# A nanobody against ribosomal protein S18-alanine N-acetyltransferase

A tryptophan presents its broad ring from one strand of the target, ribosomal protein S18-alanine N-acetyltransferase from Chloroflexota, with aliphatic and charged side chains on the strands nearby. The binder is a nanobody directed at this surface. All structures and binding effects here come from computer prediction, not from experiment.

Target sequence: MNDEGRIRLRPMSAADLAHVNVIEQRSFHTPWPEKAFAEALSHNQSALCWVAEWVEENQPPKVVADAVVWLILDEAHIGTLAVHPDYRARSIARKLLAKVLLEAIRFGATHALLEVRAGNLIAHHLYRKFGFDVVGIRKGYYQESGEDALLMTLNPLVTEKLADLLVSR

Starting nanobody: EVKLVESGGGLVQPGGSLRLSCAASGSLSILYSVGWYRQTPGKQRDLVADIILYVLIHYGDSVKGRFTISRDNTKNTVYLQMNSLKPEDTAVYYCYGRRFPVGEYWGQGTQVTVSS

Predicted starting complex, target first:
């Protein structure tokens, strides 16, 4: 696969919602509905909504990933993180997550939290690169499959480590 | 430190409506998940509706289209609007909140009875 484009990270806007909805539909069994993203955008002091664009010469930028992170007290809750299937394995999820967590630090977050399907090994590898640790298991959390969720925490959030994850190859 | 107290239950005829309220004594904003479960005698509690991360709303299959959940963090209240009630909706309704990673908060329950 030729990766001649580059990644550009920016805040999500209402104009992105159709593309974000497609990414979610292709990424999850129970995707976030478009209405949920619109609602998250309306809480711009409590929700960090970001996208990644794939930028190539002579092509309009293409939205290929999305992330929403909620700020509750000093906690950054990762609500969704998805990359369009055709753009996976290009470090897009890692760079987008690193960027959004750096923004979360600026808004006062000290640690991050998430739930992830026990069988999602790709996501587990990504989160372990950040230093997330499993702190619990919620049995049968995903109703459609009966699958367990792993509860993971990254504590503390460290600016220098996240910056390295953002800029590394 | 969140205490949840339900109100609005009662007796209603089939086809009627009720609005349940759940008042929190602490801040609802520390709960990433809030919602309603119901229980009939001899059965486990079933999900009625919940709101996750302010935006993800789920309903039990038997109540979709008839019930609406909402939350108002400034009033520290979760609401359940129940329309087109059926005898099958008769149950004790519990307000529920969850805080990561394992915090769970339950109200005392309020009885809803739909008499045929």
């Amino acid at each position: 696969m030729n990766d001649e484009g580059r990644i550009r990270l920016r805040p999500m806007s209402a104009a992105d919602l159709a593309h974000v909805n497609v990414i979610e539909q292709r990424s999850f069994h129970t995707p976030w509905p478009e209405k949920a993203f619109a609602e998250a955008l309306s809480h711009n002091q409590s929700a960090l909504c970001w996208v990644a664009e794939w930028v190539e010469e002579n092509q309009p930028p293409k939205v290929v990933a999305d992330a929403v992170v909620w700020l509750i007290l000093d906690e950054a809750h990762i609500g969704t993180l998805a990359v369009h299937p055709d753009y996976r394995a290009r470090s897009i999820a890692r760079k987008l997550l690193a960027k959004v967590l750096l923004e979360a630090i600026r808004f006062g977050a000290t640690h991050a939290l998430l739930e992830v399907r026990a069988g999602n090994l790709i996501a587990h590898h990504l989160y372990r690169k950040f230093g997330f640790d499993v702190v619990g298991i919620r049995k049968g959390y995903y109703q459609e499959s009966g699958e367990d969720a792993l509860l993971m925490t990254l504590n503390p959030l460290v600016t220098e480590k996240l910056a390295d994850l953002l800029v590394s190859r | 430190e969140v205490k949840l107290v339900e109100s609005g239950g009662g007796l209603v005829q089939p086809g009627g409506s009720l609005r349940l309220s759940c008042a929190a004594s602490g801040s609802l904003s520390i709960l990433y998940s809030v919602g309603w479960y119901r229980q009939t005698p001899g059965k486990q509690r079933d999900l009625v509706a919940d709101i996750i991360l302010y935006v993800l709303i789920h309903y039990g299959d038997s109540v979709k289209g008839r019930f609406t959940i909402s939350r108002d963090n400034t009033k520290n209240t979760v609401y359940l609007q129940m329309n087109s009630l059926k005898p099958e909706d008769t149950a004790v309704y519990y307000c529920y909140g969850r805080r990561f990673p394992v915090g769970e908060y339950w109200g005392q329950g309020t009885q809803v009875t739909v008499s045929s």

Residues are numbered sequentially along each chain, without an antibody numbering scheme. Mutations are always in the binder. Each mutant is compared with the parent sequence, the best design up to that point.

## CDR3 and the target's strands

Problem: Binder Arg98 lies against target Arg138, while binder Phe100 touches target Leu113, Leu114, Glu115 and Leu151. What do R98G and F100M do together?

Solution: Predicted binding is improved, and both mutations enter the parent sequence. Gly98 makes no lasting contact, and Met100 trades target Leu151 for His77. Relief of repulsion between the arginines may help, as may methionine's flexibility, but their contributions cannot be separated.

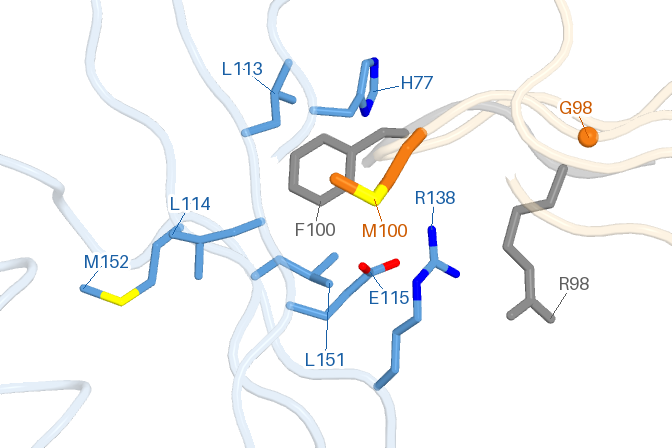
R98G and F100M near target His77, Leu113, Glu115 and Arg138, with old side chains gray, new ones orange and target residues blue. The close-ups each come from a single predicted structure, whose polar contacts are dashed; the discussion ignores those that don't recur across predictions.

Problem: Binder His58 in CDR2 has no stable contact, and Pro101 only grazes target Leu113, Arg138 and Leu151. How does a mutant with H58R and P101L fare?

Solution: Predicted affinity increases, so both are kept. Arg58 rests against target Tyr141 and hydrogen-bonds to its backbone, while Leu101 meets target Leu113, Val135 and Thr153. Longer side chains apparently reach unused surface, though either could account for the gain.

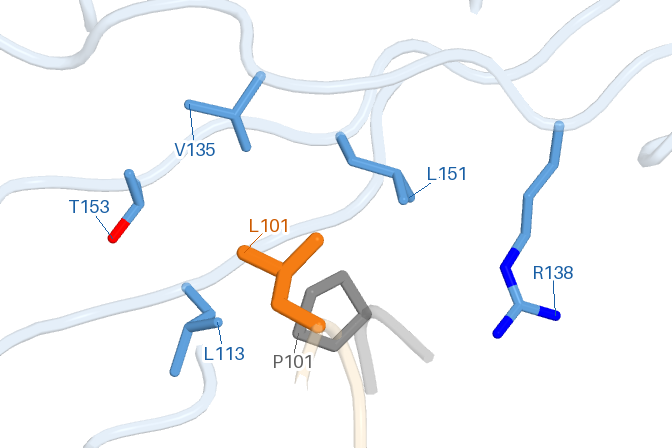
P101L beside target Leu113, Val135, Leu151 and Thr153.

## Around target His77

Problem: Binder Leu53 in CDR2 sits against target Trp70 and His77. What follows from L53R?

Solution: Predicted binding is sharply reduced, and leucine stays. Arg53 cannot be placed reliably, so its contacts are unknown. A long, charged side chain probably suits these rings less well than a compact hydrophobic one.

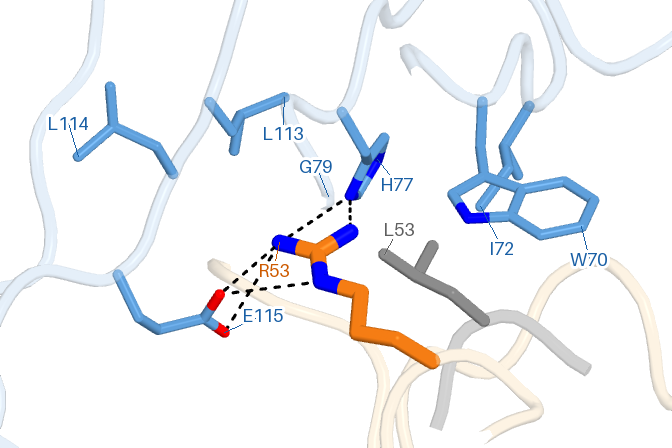
L53R near target Trp70, Ile72 and His77.

Problem: Binder Tyr32 in CDR1 touches target His77 and Glu115, donating a hydrogen bond to the glutamate. What is the effect of Y32H?

Solution: The mutation is predicted to strengthen binding and is carried forward. His32 keeps the His77 contact and the hydrogen bond but no longer lies closely against Glu115. These contacts do not explain the gain.

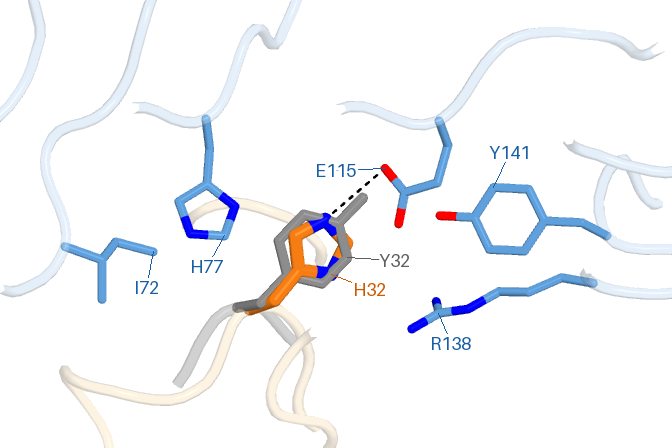
Y32H beside target His77 and Glu115.

## The hydrophobic patch at target Leu113

Problem: Binder Met100 contacts target His77, Leu113 and Glu115. How does M100N compare?

Solution: Predicted affinity decreases, and methionine is retained. Asn100 hydrogen-bonds to target Glu115 and Arg138 and touches Leu151, but leaves His77 and Leu113. The new bonds, which compete with water, seemingly fail to repay the lost nonpolar contact.

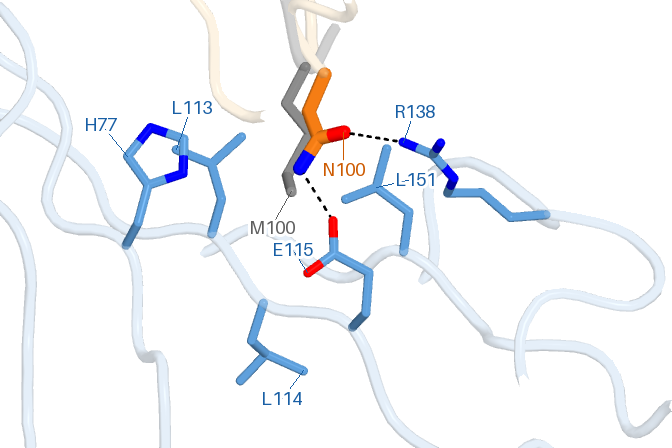
M100N among target His77, Leu113, Glu115 and Arg138.

Problem: Binder Leu56 in CDR2 touches target Trp32, and Leu101 touches target Leu113, Val135 and Leu151. What happens with L56K and L101R?

Solution: The pair is predicted to weaken binding greatly and is dropped. Lys56 stays by target Trp32 and hydrogen-bonds to the Gly79 backbone, while Arg101 keeps Leu113 and Val135. Placing charges against nonpolar surfaces is the likely cost, though neither mutation is tested alone.

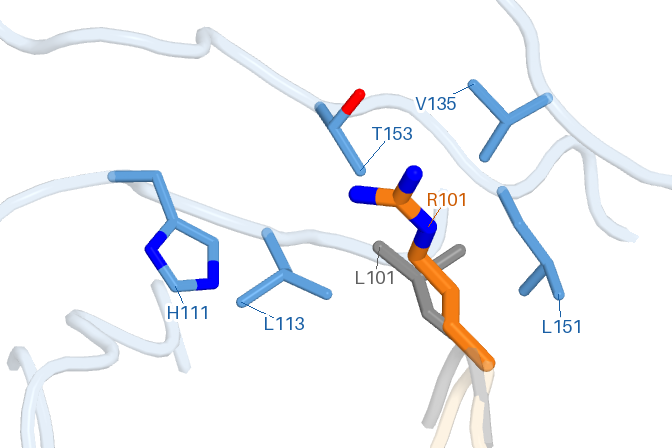
L101R near target Leu113, Val135 and Leu151.

## Beside target Arg138

Problem: Binder His32 touches target His77 and hydrogen-bonds to Glu115, while Gly98 has no steady partner. What comes of H32Y with G98F?

Solution: Predicted binding is improved, and this mutant becomes the parent sequence. Tyr32 regains its close contact with target Glu115, and Phe98 lies against Arg138, plausibly through a cation–π interaction. Histidine was earlier preferred at position 32, which points toward Phe98 as the cause, but the two may act together.

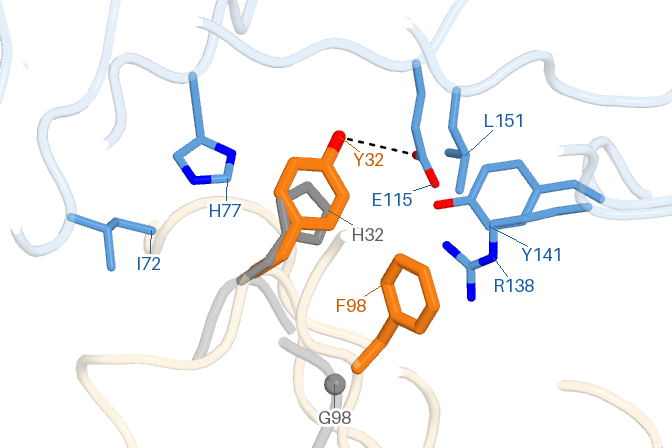
H32Y and G98F near target His77, Glu115 and Arg138.

Problem: Binder Phe98 rests on target Arg138. What does the larger ring of F98W do?

Solution: It is predicted to weaken binding, so phenylalanine remains. Trp98 touches target Glu115 and Leu151 as well as Arg138. The added contacts do not account for the loss, although crowding is possible.

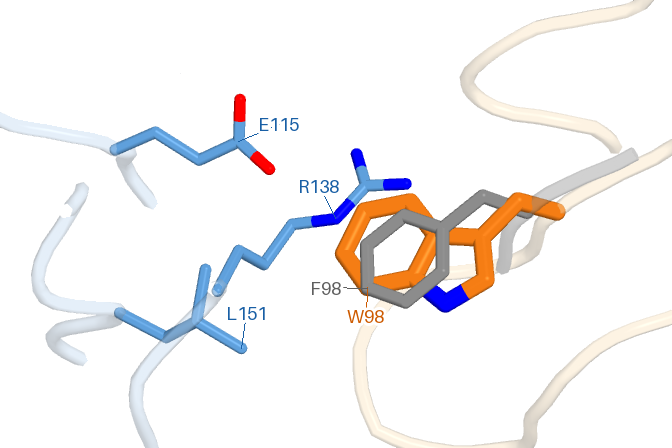
F98W beside target Glu115, Arg138 and Leu151.

## CDR2 and target Trp70

Problem: Binder Leu31 in CDR1 just brushes target Ile72, and Tyr54 contacts target Trp70 and Ile72. How do L31F and Y54I affect binding?

Solution: Predicted binding is essentially unchanged, and the parent sequence stands. Phe31 remains peripheral, while Ile54 keeps target Trp70 and swaps Ile72 for His43. Elsewhere, binder Arg99 loses its salt bridge to target Glu75, and Met100 gains target Leu151. These shifts may be minor or may cancel.

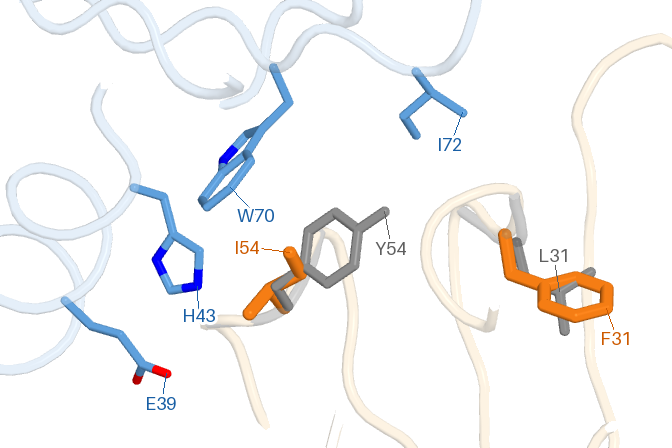
L31F and Y54I near target His43, Trp70 and Ile72.

Problem: Binder Leu53 touches target Trp70 and His77, and Tyr54 touches target Trp70 and Ile72. What results from L53V with Y54E?

Solution: Predicted affinity decreases steeply, and neither is adopted. Val53 retains only target Trp70, and Glu54 merely skims His43. Shortening one side chain and charging the next probably strips hydrophobic cover from the site.

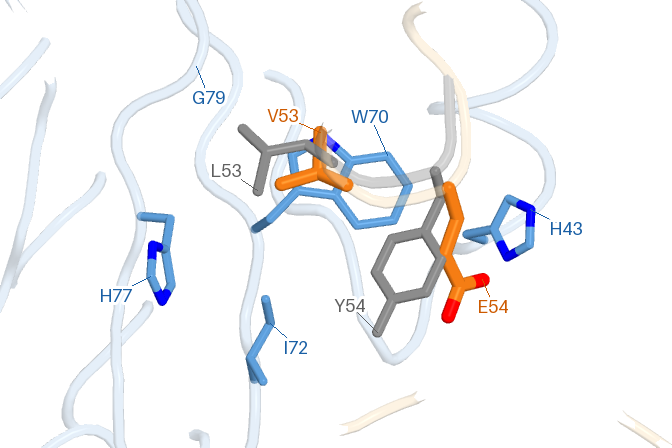
L53V and Y54E around target His43, Trp70 and His77.

Problem: Binder Leu53 spans target Trp70 and His77, while Phe98 meets target Arg138. What about L53S with F98Q?

Solution: Predicted binding is greatly reduced, so the mutant is set aside. Ser53 only grazes target Trp32, Trp70 and Gly79. Gln98 still touches target Arg138, but binder Tyr96 loses its hydrogen bond to that arginine. Serine's poor coverage fits the other results at position 53, though losing the Phe98 ring may also contribute.

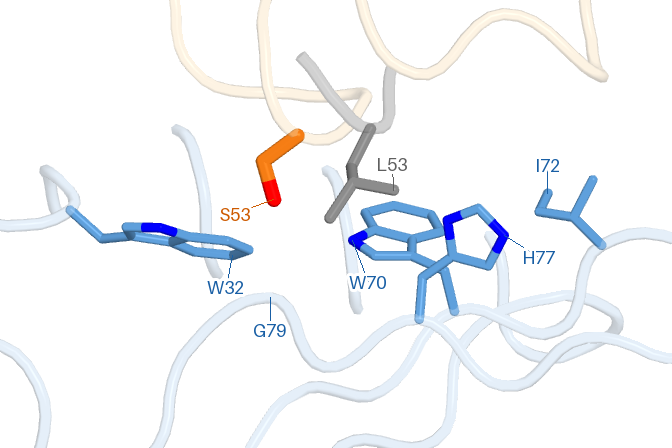
L53S near target Trp32, Trp70, His77 and Gly79.

## Target Tyr141 and Glu115

Problem: Binder Arg58 now lies against target Tyr141 and hydrogen-bonds to it, backbone included. Met100 touches target His77, Leu113, Leu114 and Glu115. How do R58L and M100F perform?

Solution: Together they are predicted to weaken binding, and both are rejected. Leu58 touches target Tyr141 without hydrogen bonds, although binder Asp50 gains one there. Phe100 exchanges target Glu115 for Leu151. Either the lost arginine bonds or the stiffer ring could be responsible.

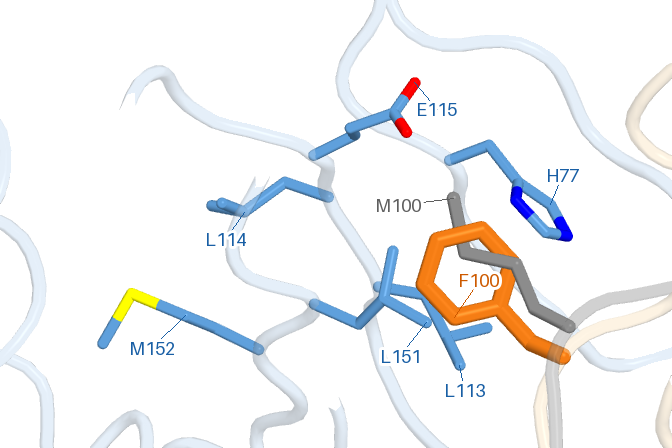
M100F among target His77, Leu113, Glu115 and Leu151.

Problem: Binder Ile30 in CDR1 touches target Leu73, while Tyr32 contacts target His77 and hydrogen-bonds to Glu115. What do I30L and Y32W bring?

Solution: Predicted affinity decreases markedly, leaving the parent sequence in place. Leu30 keeps target Leu73, and the binder's new Trp32 preserves tyrosine's contacts while adding target Leu114. The contacts offer no explanation, though the bulkier ring may strain the fit.

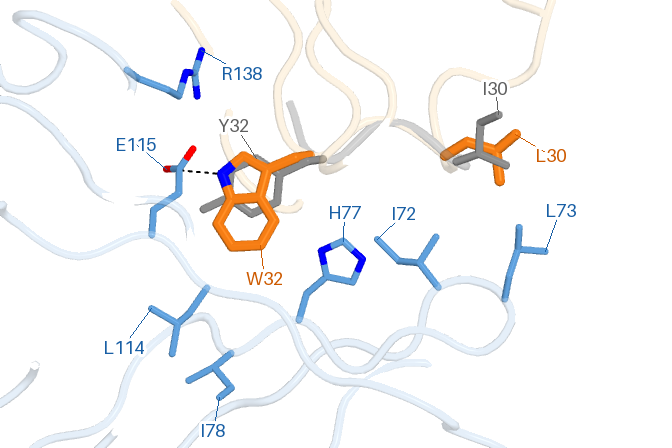
I30L and Y32W near target Leu73, His77, Leu114 and Glu115.

## Target Trp32, Arg138 and Val135

Problem: Binder Leu56 leans on target Trp32, and Phe98 on target Arg138. What changes with L56I and F98L?

Solution: Predicted binding is reduced, and the pair is discarded. Ile56 still meets target Trp32, but Leu98 scarcely reaches Arg138. The binder's framework Leu47 also loses target Gln143. The missing aromatic face is a plausible cause, though it is not isolated.

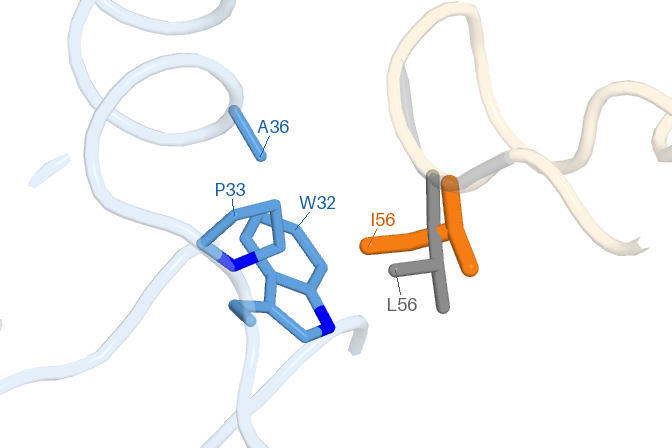
L56I beside target Trp32, Pro33 and Ala36.

Problem: Binder Tyr96 in CDR3 hydrogen-bonds to target Arg138, and Leu101 touches target Leu113 and Val135. What is the outcome of Y96F with L101I?

Solution: Predicted affinity stays about level, so the parent sequence is retained. Phe96, lacking the hydroxyl, makes only glancing contact with target Arg138, while Ile101 keeps leucine's partners. The hydrogen bond appears dispensable in this combination.

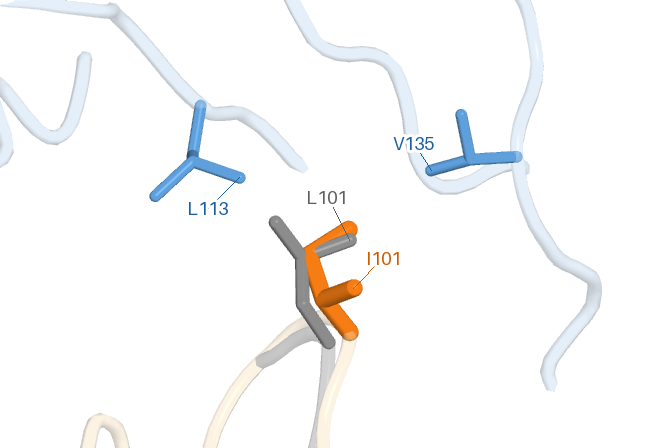
L101I against target Leu113 and Val135.

## The whole interface

The best design carries H58R, R98F, F100M and P101L, with position 32 back at tyrosine. Its predicted binding is much improved over the start, and its modelled interface is moderately confident.

Final nanobody: EVKLVESGGGLVQPGGSLRLSCAASGSLSILYSVGWYRQTPGKQRDLVADIILYVLIRYGDSVKGRFTISRDNTKNTVYLQMNSLKPEDTAVYYCYGFRMLVGEYWGQGTQVTVSS

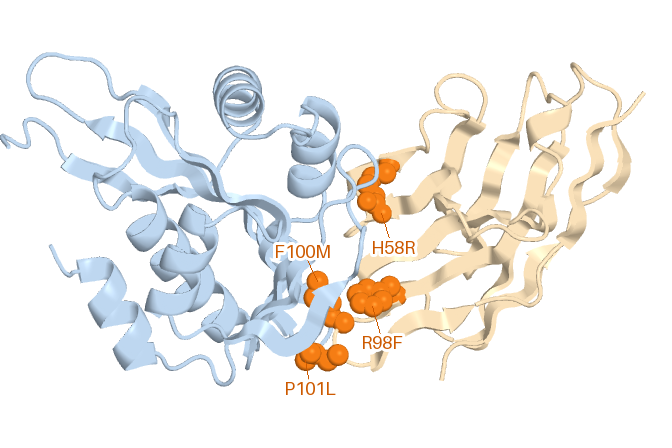
The final complex, with the target pale blue, the binder pale orange and the side chains that differ from the start as orange spheres.

The predictions favor hydrophobic cover from CDR2: leucine at binder position 53 against target Trp70 and His77, tyrosine or possibly isoleucine at 54, and leucine at 56 against target Trp32. Binder Val55, never varied, also touches both tryptophans.

In CDR3, they favor phenylalanine at 98 against target Arg138, methionine at 100 across target His77 and Leu113, and leucine or isoleucine at 101 against target Leu113 and Val135. The preferred polar contacts come from binder Arg58 to target Tyr141, and from tyrosine or histidine at binder position 32 to target Glu115. Several of these preferences rest on paired mutations.

The predictions argue against charge at binder positions 53, 54, 56, 98 and 101, shorter side chains at 53, asparagine at 100, and tryptophan at 32 or 98. On this surface, matching size and polarity appears to matter more than adding contacts.